Mutating a nanobody against a bacterial ABM domain-containing protein

The target is an ABM domain-containing protein from bacteria: MLVVNRFRVPLEEGETFRAELETAHVALAACVGYVDGEIGRNVDEPGLWVLTTRWENVGSYRRALSSYDVKLRAVMVLSRAIEEPSAYEPAGPGTTLNIESTRSLG

The starting nanobody, numbered sequentially like the target, is: QLQLVESGGGLVQAGGSLRLSCTASGSPFAMGWFRQGPGKEREFVAYINLIDGSTYYADSVKGRFTISRDNAKNTLYLQMNSLKSEDTAVYYCAAFDDDRPYKKVWGKGTRVTVSS

This is the structural model for those sequences.
Amino acid sequence: MLVVNRFRVPLEEGETFRAELETAHVALAACVGYVDGEIGRNVDEPGLWVLTTRWENVGSYRRALSSYDVKLRAVMVLSRAIEEPSAYEPAGPGTTLNIESTRSLG
Amino acid sequence: QLQLVESGGGLVQAGGSLRLSCTASGSPFAMGWFRQGPGKEREFVAYINLIDGSTYYADSVKGRFTISRDNAKNTLYLQMNSLKSEDTAVYYCAAFDDDRPYKKVWGKGTRVTVSS
Repeated sequence: MLVVNRFRVPLEEGETFRAELETAHVALAACVGYVDGEIGRNVDEPGLWVLTTRWENVGSYRRALSSYDVKLRAVMVLSRAIEEPSAYEPAGPGTTLNIESTRSLG
Repeated sequence: QLQLVESGGGLVQAGGSLRLSCTASGSPFAMGWFRQGPGKEREFVAYINLIDGSTYYADSVKGRFTISRDNAKNTLYLQMNSLKSEDTAVYYCAAFDDDRPYKKVWGKGTRVTVSS
């Protein structure tokens, strides 16, 4: 499963934010079921950042968010994300679409 | 149900101080302050992790604002000193519940106006 978090950050805070986002990414990367991820910055709008992560399944992702280390080290940064749906099931060739109705984003 | 009530906003002169309060009805693991200035998107101000007491601040407020919590009253504070006109905004309390640690719960906001 794919998770996409986008952030709008003032340009003058970019280096501080980069370090904070990397700390959050390291905490997520240490969780069971983490596959890979990447931090990016938009080439046209340098105040717009992205963290992409991949997880074995939604359960492993939700358990990671509830873990002590992620709450301690990552939620501060993740809380700054743009308010939008962030979790996606794989939909490329050879995948099965498993989500058939709108879910509460809670 | 986690619910948040902010208070303490008002009109203050530049260079002055103001203290915002946020009372939570539940037991969040972390809380924070965000603000939305005129014509701007909501931006991060300060955060406290209630697990270990660690604090984080936006660069624009470091050294001027202090986030703290009164454990006995389940109340979050934002002490704002050396206020500037660019601090004018609606300030929102936010909290993070164990049941949905990714999802922020928001208060209704309290307005702060800093005049010259």

All structures and binding effects described here come from computation, not measurement.

The first variant changes the nanobody's asparagine 49 to aspartate and phenylalanine 96 to tyrosine. Asn49 hydrogen-bonds to the backbone of target Lys71 and Leu72, while Phe96 rests on target Val75 and Ser79. The pair is predicted to be strongly deleterious, so the starting design remains the incumbent, the best so far. No reliable binding pose emerges, and neither mutation can be blamed alone.

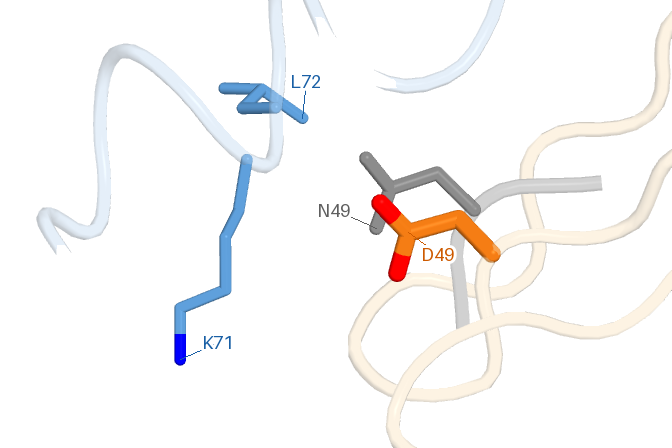
Asparagine 49 (gray) to aspartate (orange), with target Lys71 and Leu72 in blue. The close-ups each come from a single predicted structure, whose polar contacts are dashed; the text goes by what most predictions agree on, which may be fewer bonds.

Next comes tyrosine 47 to arginine. Tyr47 lies against target Val75 and Met76 and hydrogen-bonds to the latter's backbone. The variant is far inferior by the score and is dropped. Its placement on the target is uncertain, perhaps because a long, charged side chain suits this nonpolar patch poorly.

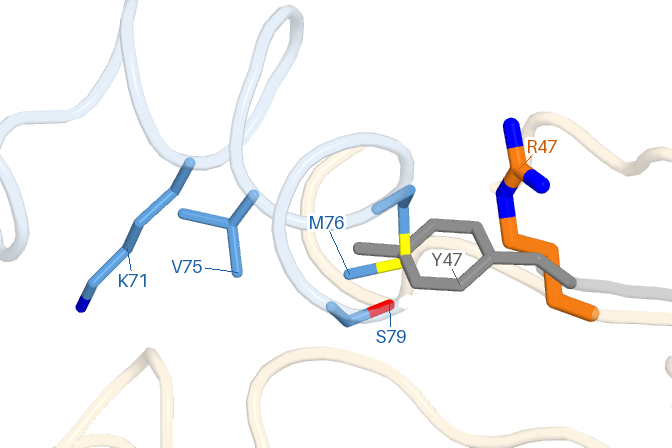
Tyrosine 47 to arginine, with target Val75, Met76 and Ser79.

At the same contact with target Val75 and Met76, another variant changes tyrosine 47 to asparagine. This is predicted to stabilize the complex and becomes the incumbent. Asn47 keeps both the packing and the backbone bond with Met76 and adds a hydrogen bond to target Ser79. Nearby, binder Asn49 gains contact with Met76 as binder Tyr56 loses it. A compact amide probably reaches the polar groups here more easily than a ring.

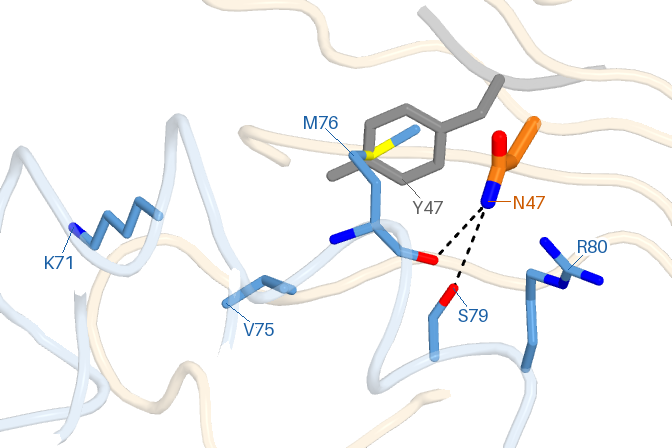
Tyrosine 47 to asparagine, with target Val75, Met76 and Ser79.

Asparagine 47 to leucine is then paired with aspartate 98 to tryptophan. Asn47 bonds to target Met76 and Ser79, and Asp98 forms a salt bridge with target Lys71. The combination is expected to hurt badly and is discarded. Leu47 touches Val75 and Met76 without hydrogen bonds, while Trp98 meets Lys71 through packing and its own backbone. Lost polar side-chain contacts may be responsible, though the two effects cannot be separated.

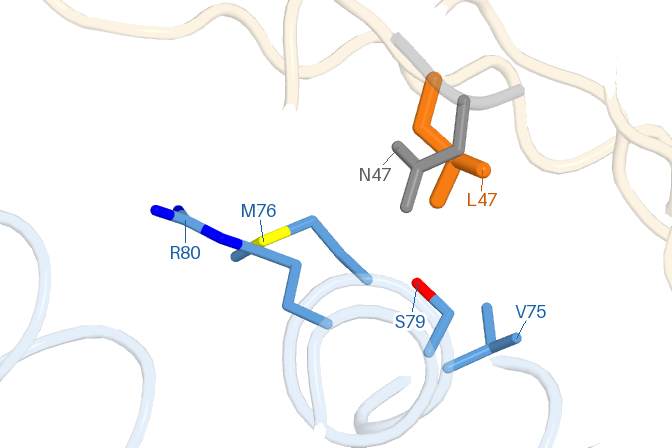
Asparagine 47 to leucine, with target Val75, Met76 and Ser79.

Phenylalanine 29 to tryptophan enlarges a ring that leans on target Lys71 and Val75. The mutation is predicted to destabilize the complex, so Phe29 stays. Trp29 has the same partners, but binder Asp59 loses a backbone hydrogen bond to target Glu13. The extra bulk may shift how the nanobody sits.

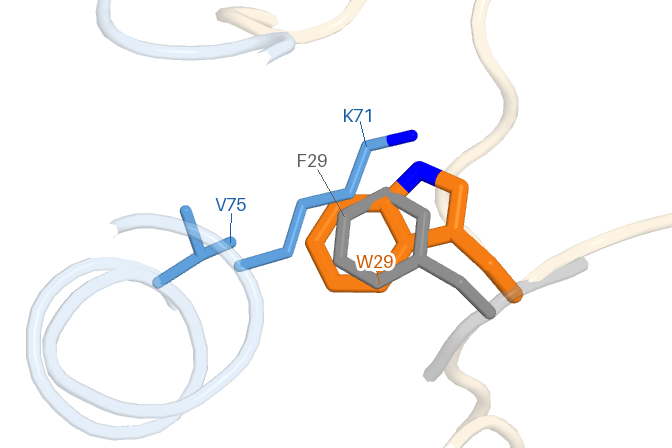
Phenylalanine 29 to tryptophan, with target Lys71 and Val75.

Isoleucine 51 to leucine reshapes a side chain touching target Tyr68 and Lys71. The change is predicted to be neutral and is not kept. Leucine reaches the same two residues, as seems reasonable for an equally large hydrophobic group.

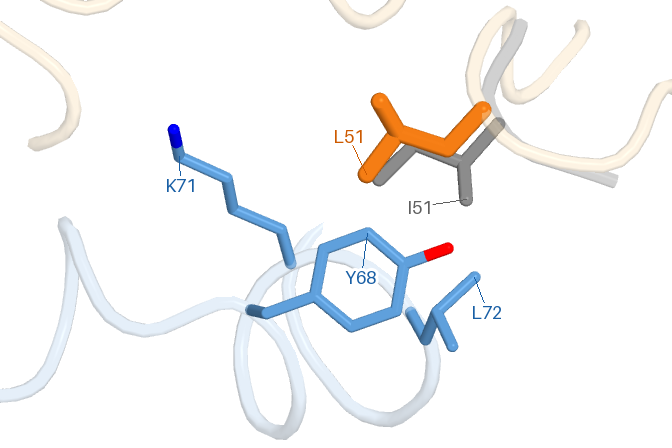
Isoleucine 51 to leucine, with target Tyr68, Lys71 and Leu72.

Isoleucine 48, which only grazes target Met76, is changed to histidine. The variant is about level by the score, and the incumbent stands. His48 is just as marginal a contact, which may explain why such different chemistry matters so little.

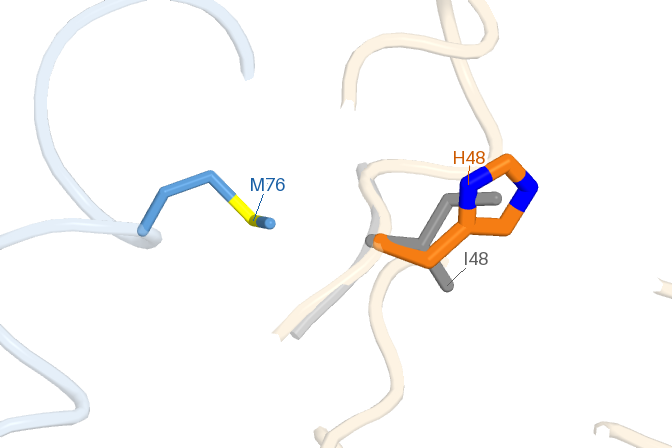
Isoleucine 48 to histidine, with target Met76.

Lysine 104 to aspartate reverses a charge. Lys104 forms a salt bridge with target Glu83 and a hydrogen bond to the backbone of target Ser79. Predicted to be deleterious, the mutation is left behind. Asp104 makes no lasting contact with the target, probably because it cannot donate that hydrogen bond and is repelled by the glutamate.

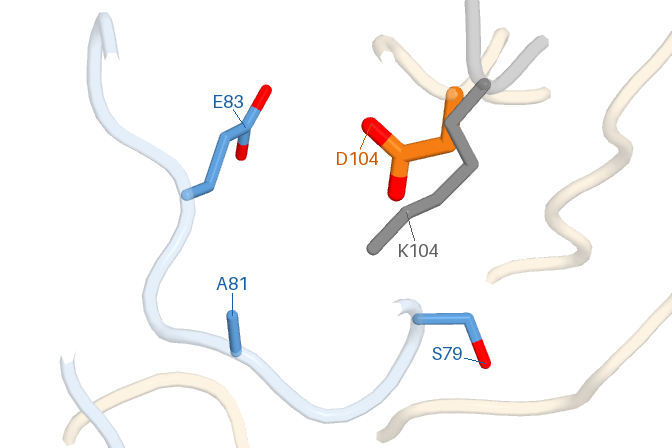
Lysine 104 to aspartate, with target Ser79, Ala81 and Glu83.

The next variant combines phenylalanine 96 to glutamine with lysine 104 to arginine. Phe96 covers target Val75 and Ser79, while Lys104 engages target Ser79 and Glu83. The pair is superior by the score, and both mutations are carried forward. Gln96 hardly reaches the target. Arg104 keeps the salt bridge, lies against Ser79 and hydrogen-bonds to the target backbone at both Ser79 and Ala81. Arginine's additional donors offer a plausible reason, but the gain belongs to the pair.

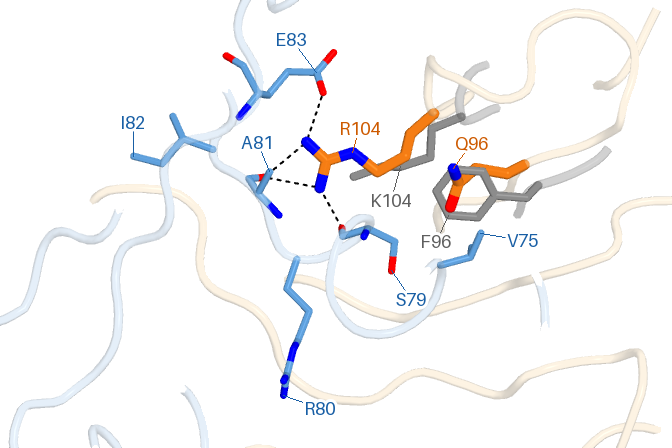
Lysine 104 to arginine and phenylalanine 96 to glutamine, with target Val75, Ser79, Ala81 and Glu83.

On this incumbent, where it contacts target Tyr68, Lys71 and Leu72, isoleucine 51 is again changed to leucine. This is expected neither to help nor to hurt, so isoleucine remains. Leu51 preserves all three contacts.

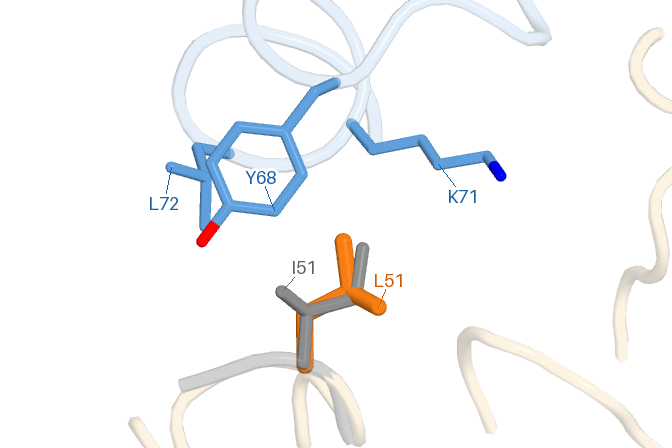
Isoleucine 51 to leucine, beside target Tyr68, Lys71 and Leu72.

Aspartate 98 to asparagine removes the charge that pairs with target Lys71. The predicted effect is neutral, and Asp98 is retained. Asn98 hydrogen-bonds to the same lysine, suggesting that a polar partner is sufficient here even without a charge.

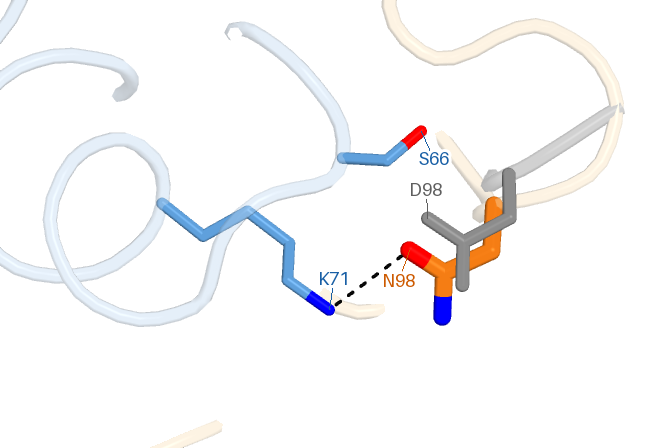
Aspartate 98 to asparagine, with target Ser66 and Lys71.

Glutamine 96 to tyrosine puts a ring where the amide only brushes target Val75 and Ser79. The variant is inferior by the score and is set aside. Tyr96 does settle against both residues, while binder Tyr102 loses contact with target Tyr61. Added packing in one spot may come at the cost of displacing the rest of the binder's loop.

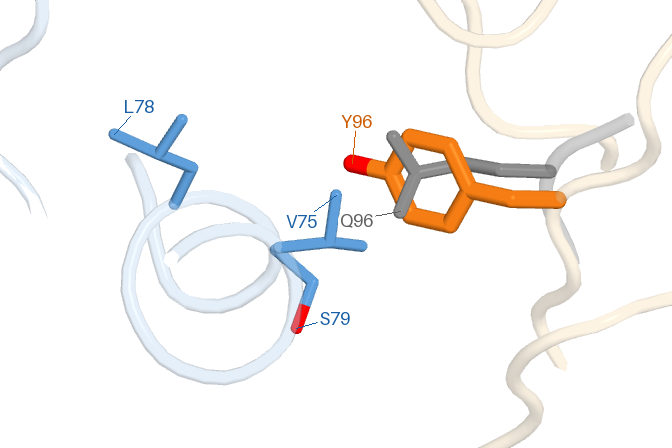
Glutamine 96 to tyrosine, with target Val75, Leu78 and Ser79.

Tyrosine 102, which sits against target Tyr61 and Arg62, is changed to tryptophan. This mutation is predicted to be beneficial and joins the incumbent. Trp102 retains only the Arg62 contact, so the contacts alone do not explain the gain. Its broader ring may offer the arginine a better surface.

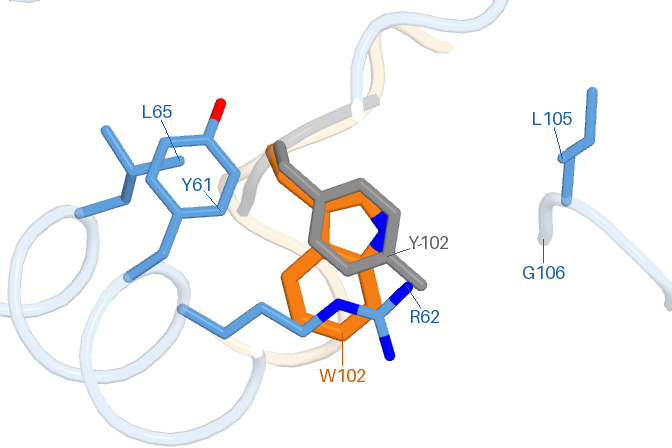
Tyrosine 102 to tryptophan, with target Tyr61, Arg62 and Leu65.

With binder Trp102 in place, isoleucine 51 to leucine is tried at the contact with target Tyr68, Lys71 and Leu72. The modelled stability of the complex is essentially unchanged, and Ile51 stays. Leucine loses touch with Leu72, apparently at little cost.

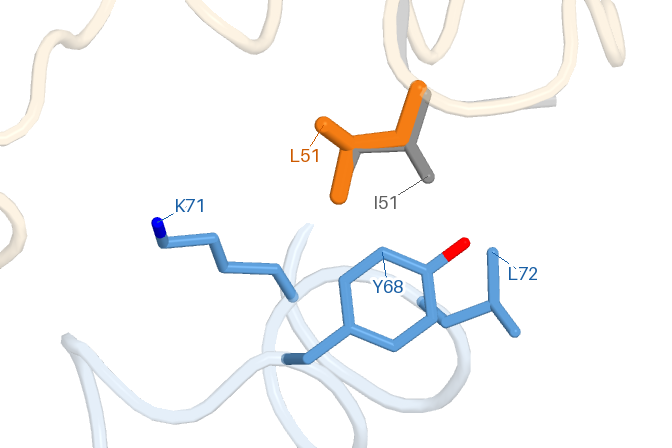
Isoleucine 51 to leucine, near target Tyr68, Lys71 and Leu72.

Another variant joins tryptophan 102 to tyrosine with arginine 104 to asparagine. Trp102 rests on target Arg62, and Arg104 engages target Ser79, Ala81 and Glu83. Together the mutations are expected to hurt, and neither is adopted. Tyr102 now lies on target Leu65, while Asn104 keeps only the backbone bond to Ser79. The missing salt bridge may contribute, but undoing the tryptophan could itself account for a decline.

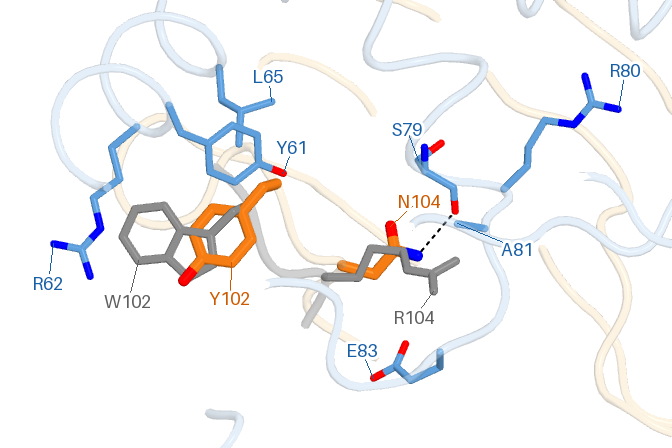
Arginine 104 to asparagine and tryptophan 102 to tyrosine, with target Arg62, Leu65, Ser79 and Glu83.

Isoleucine 51 to leucine is next combined with lysine 103 to arginine. Ile51 touches target Tyr68, Lys71 and Leu72, and Lys103 lies along the target's terminal Leu105 and Gly106. By the score this is roughly a tie, which leaves the incumbent in place. Leu51 gives up Leu72 and Arg103 scarcely reaches the terminus, so these contacts probably contribute little.

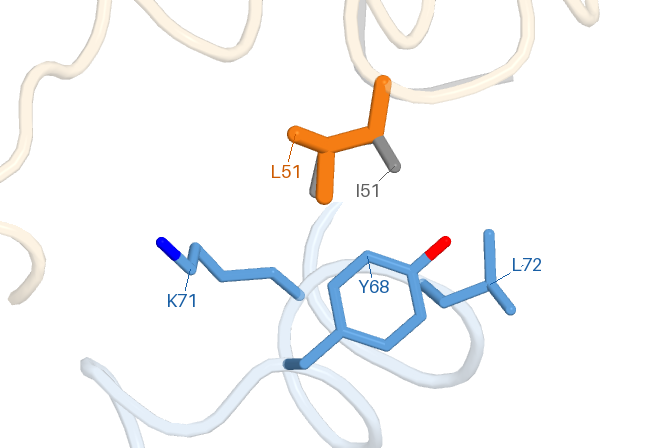
Isoleucine 51 to leucine, alongside target Tyr68, Lys71 and Leu72.

Glutamine 96 to alanine shortens a side chain in only glancing contact with target Val75 and Ser79. The mutation is predicted to destabilize the complex, and glutamine is kept. Ala96 has no persistent target contact. So small a loss hardly explains the result, though glutamine may fill space or support the binder's loop.

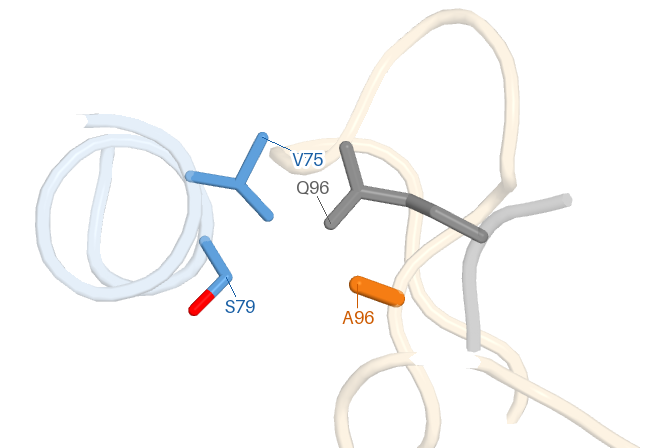
Glutamine 96 to alanine, with target Val75 and Ser79.

The best design overall carries tyrosine 47 to asparagine, phenylalanine 96 to glutamine, tyrosine 102 to tryptophan and lysine 104 to arginine. It is far superior to the start by the score, and its interface is modelled with confidence.

Its sequence is: QLQLVESGGGLVQAGGSLRLSCTASGSPFAMGWFRQGPGKEREFVANINLIDGSTYYADSVKGRFTISRDNAKNTLYLQMNSLKSEDTAVYYCAAQDDDRPWKRVWGKGTRVTVSS

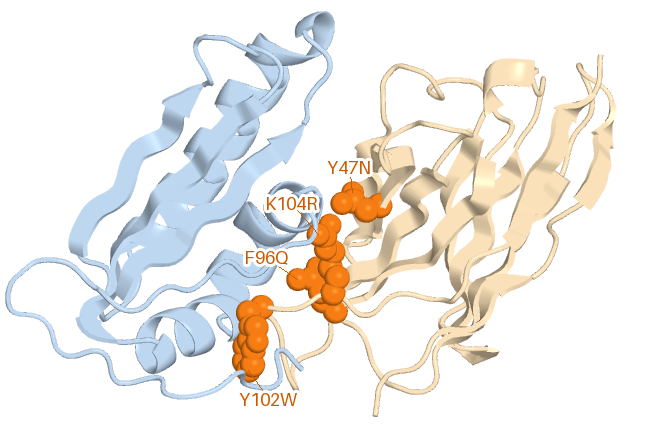
The final complex, with the target pale blue, the nanobody pale orange and the mutated side chains as orange spheres.

The predictions favor a binder that combines packing along the target helix from Tyr68 to Arg80 with well-placed hydrogen bonds. Binder position 47 does best with a small amide that reaches target Met76 and Ser79. Binder position 104 favors a positively charged donor for target Glu83 and the nearby backbone, with arginine in the best design, and position 102 favors tryptophan against target Arg62. Elsewhere on the binder, the predictions support phenylalanine at 29, isoleucine or leucine at 51, aspartate or asparagine at 98, and glutamine over tyrosine or alanine at 96. They argue against arginine at 47, tryptophan at 29 and aspartate at 104, and suggest caution in replacing the hydrogen-bonding Asn47 and Asn49.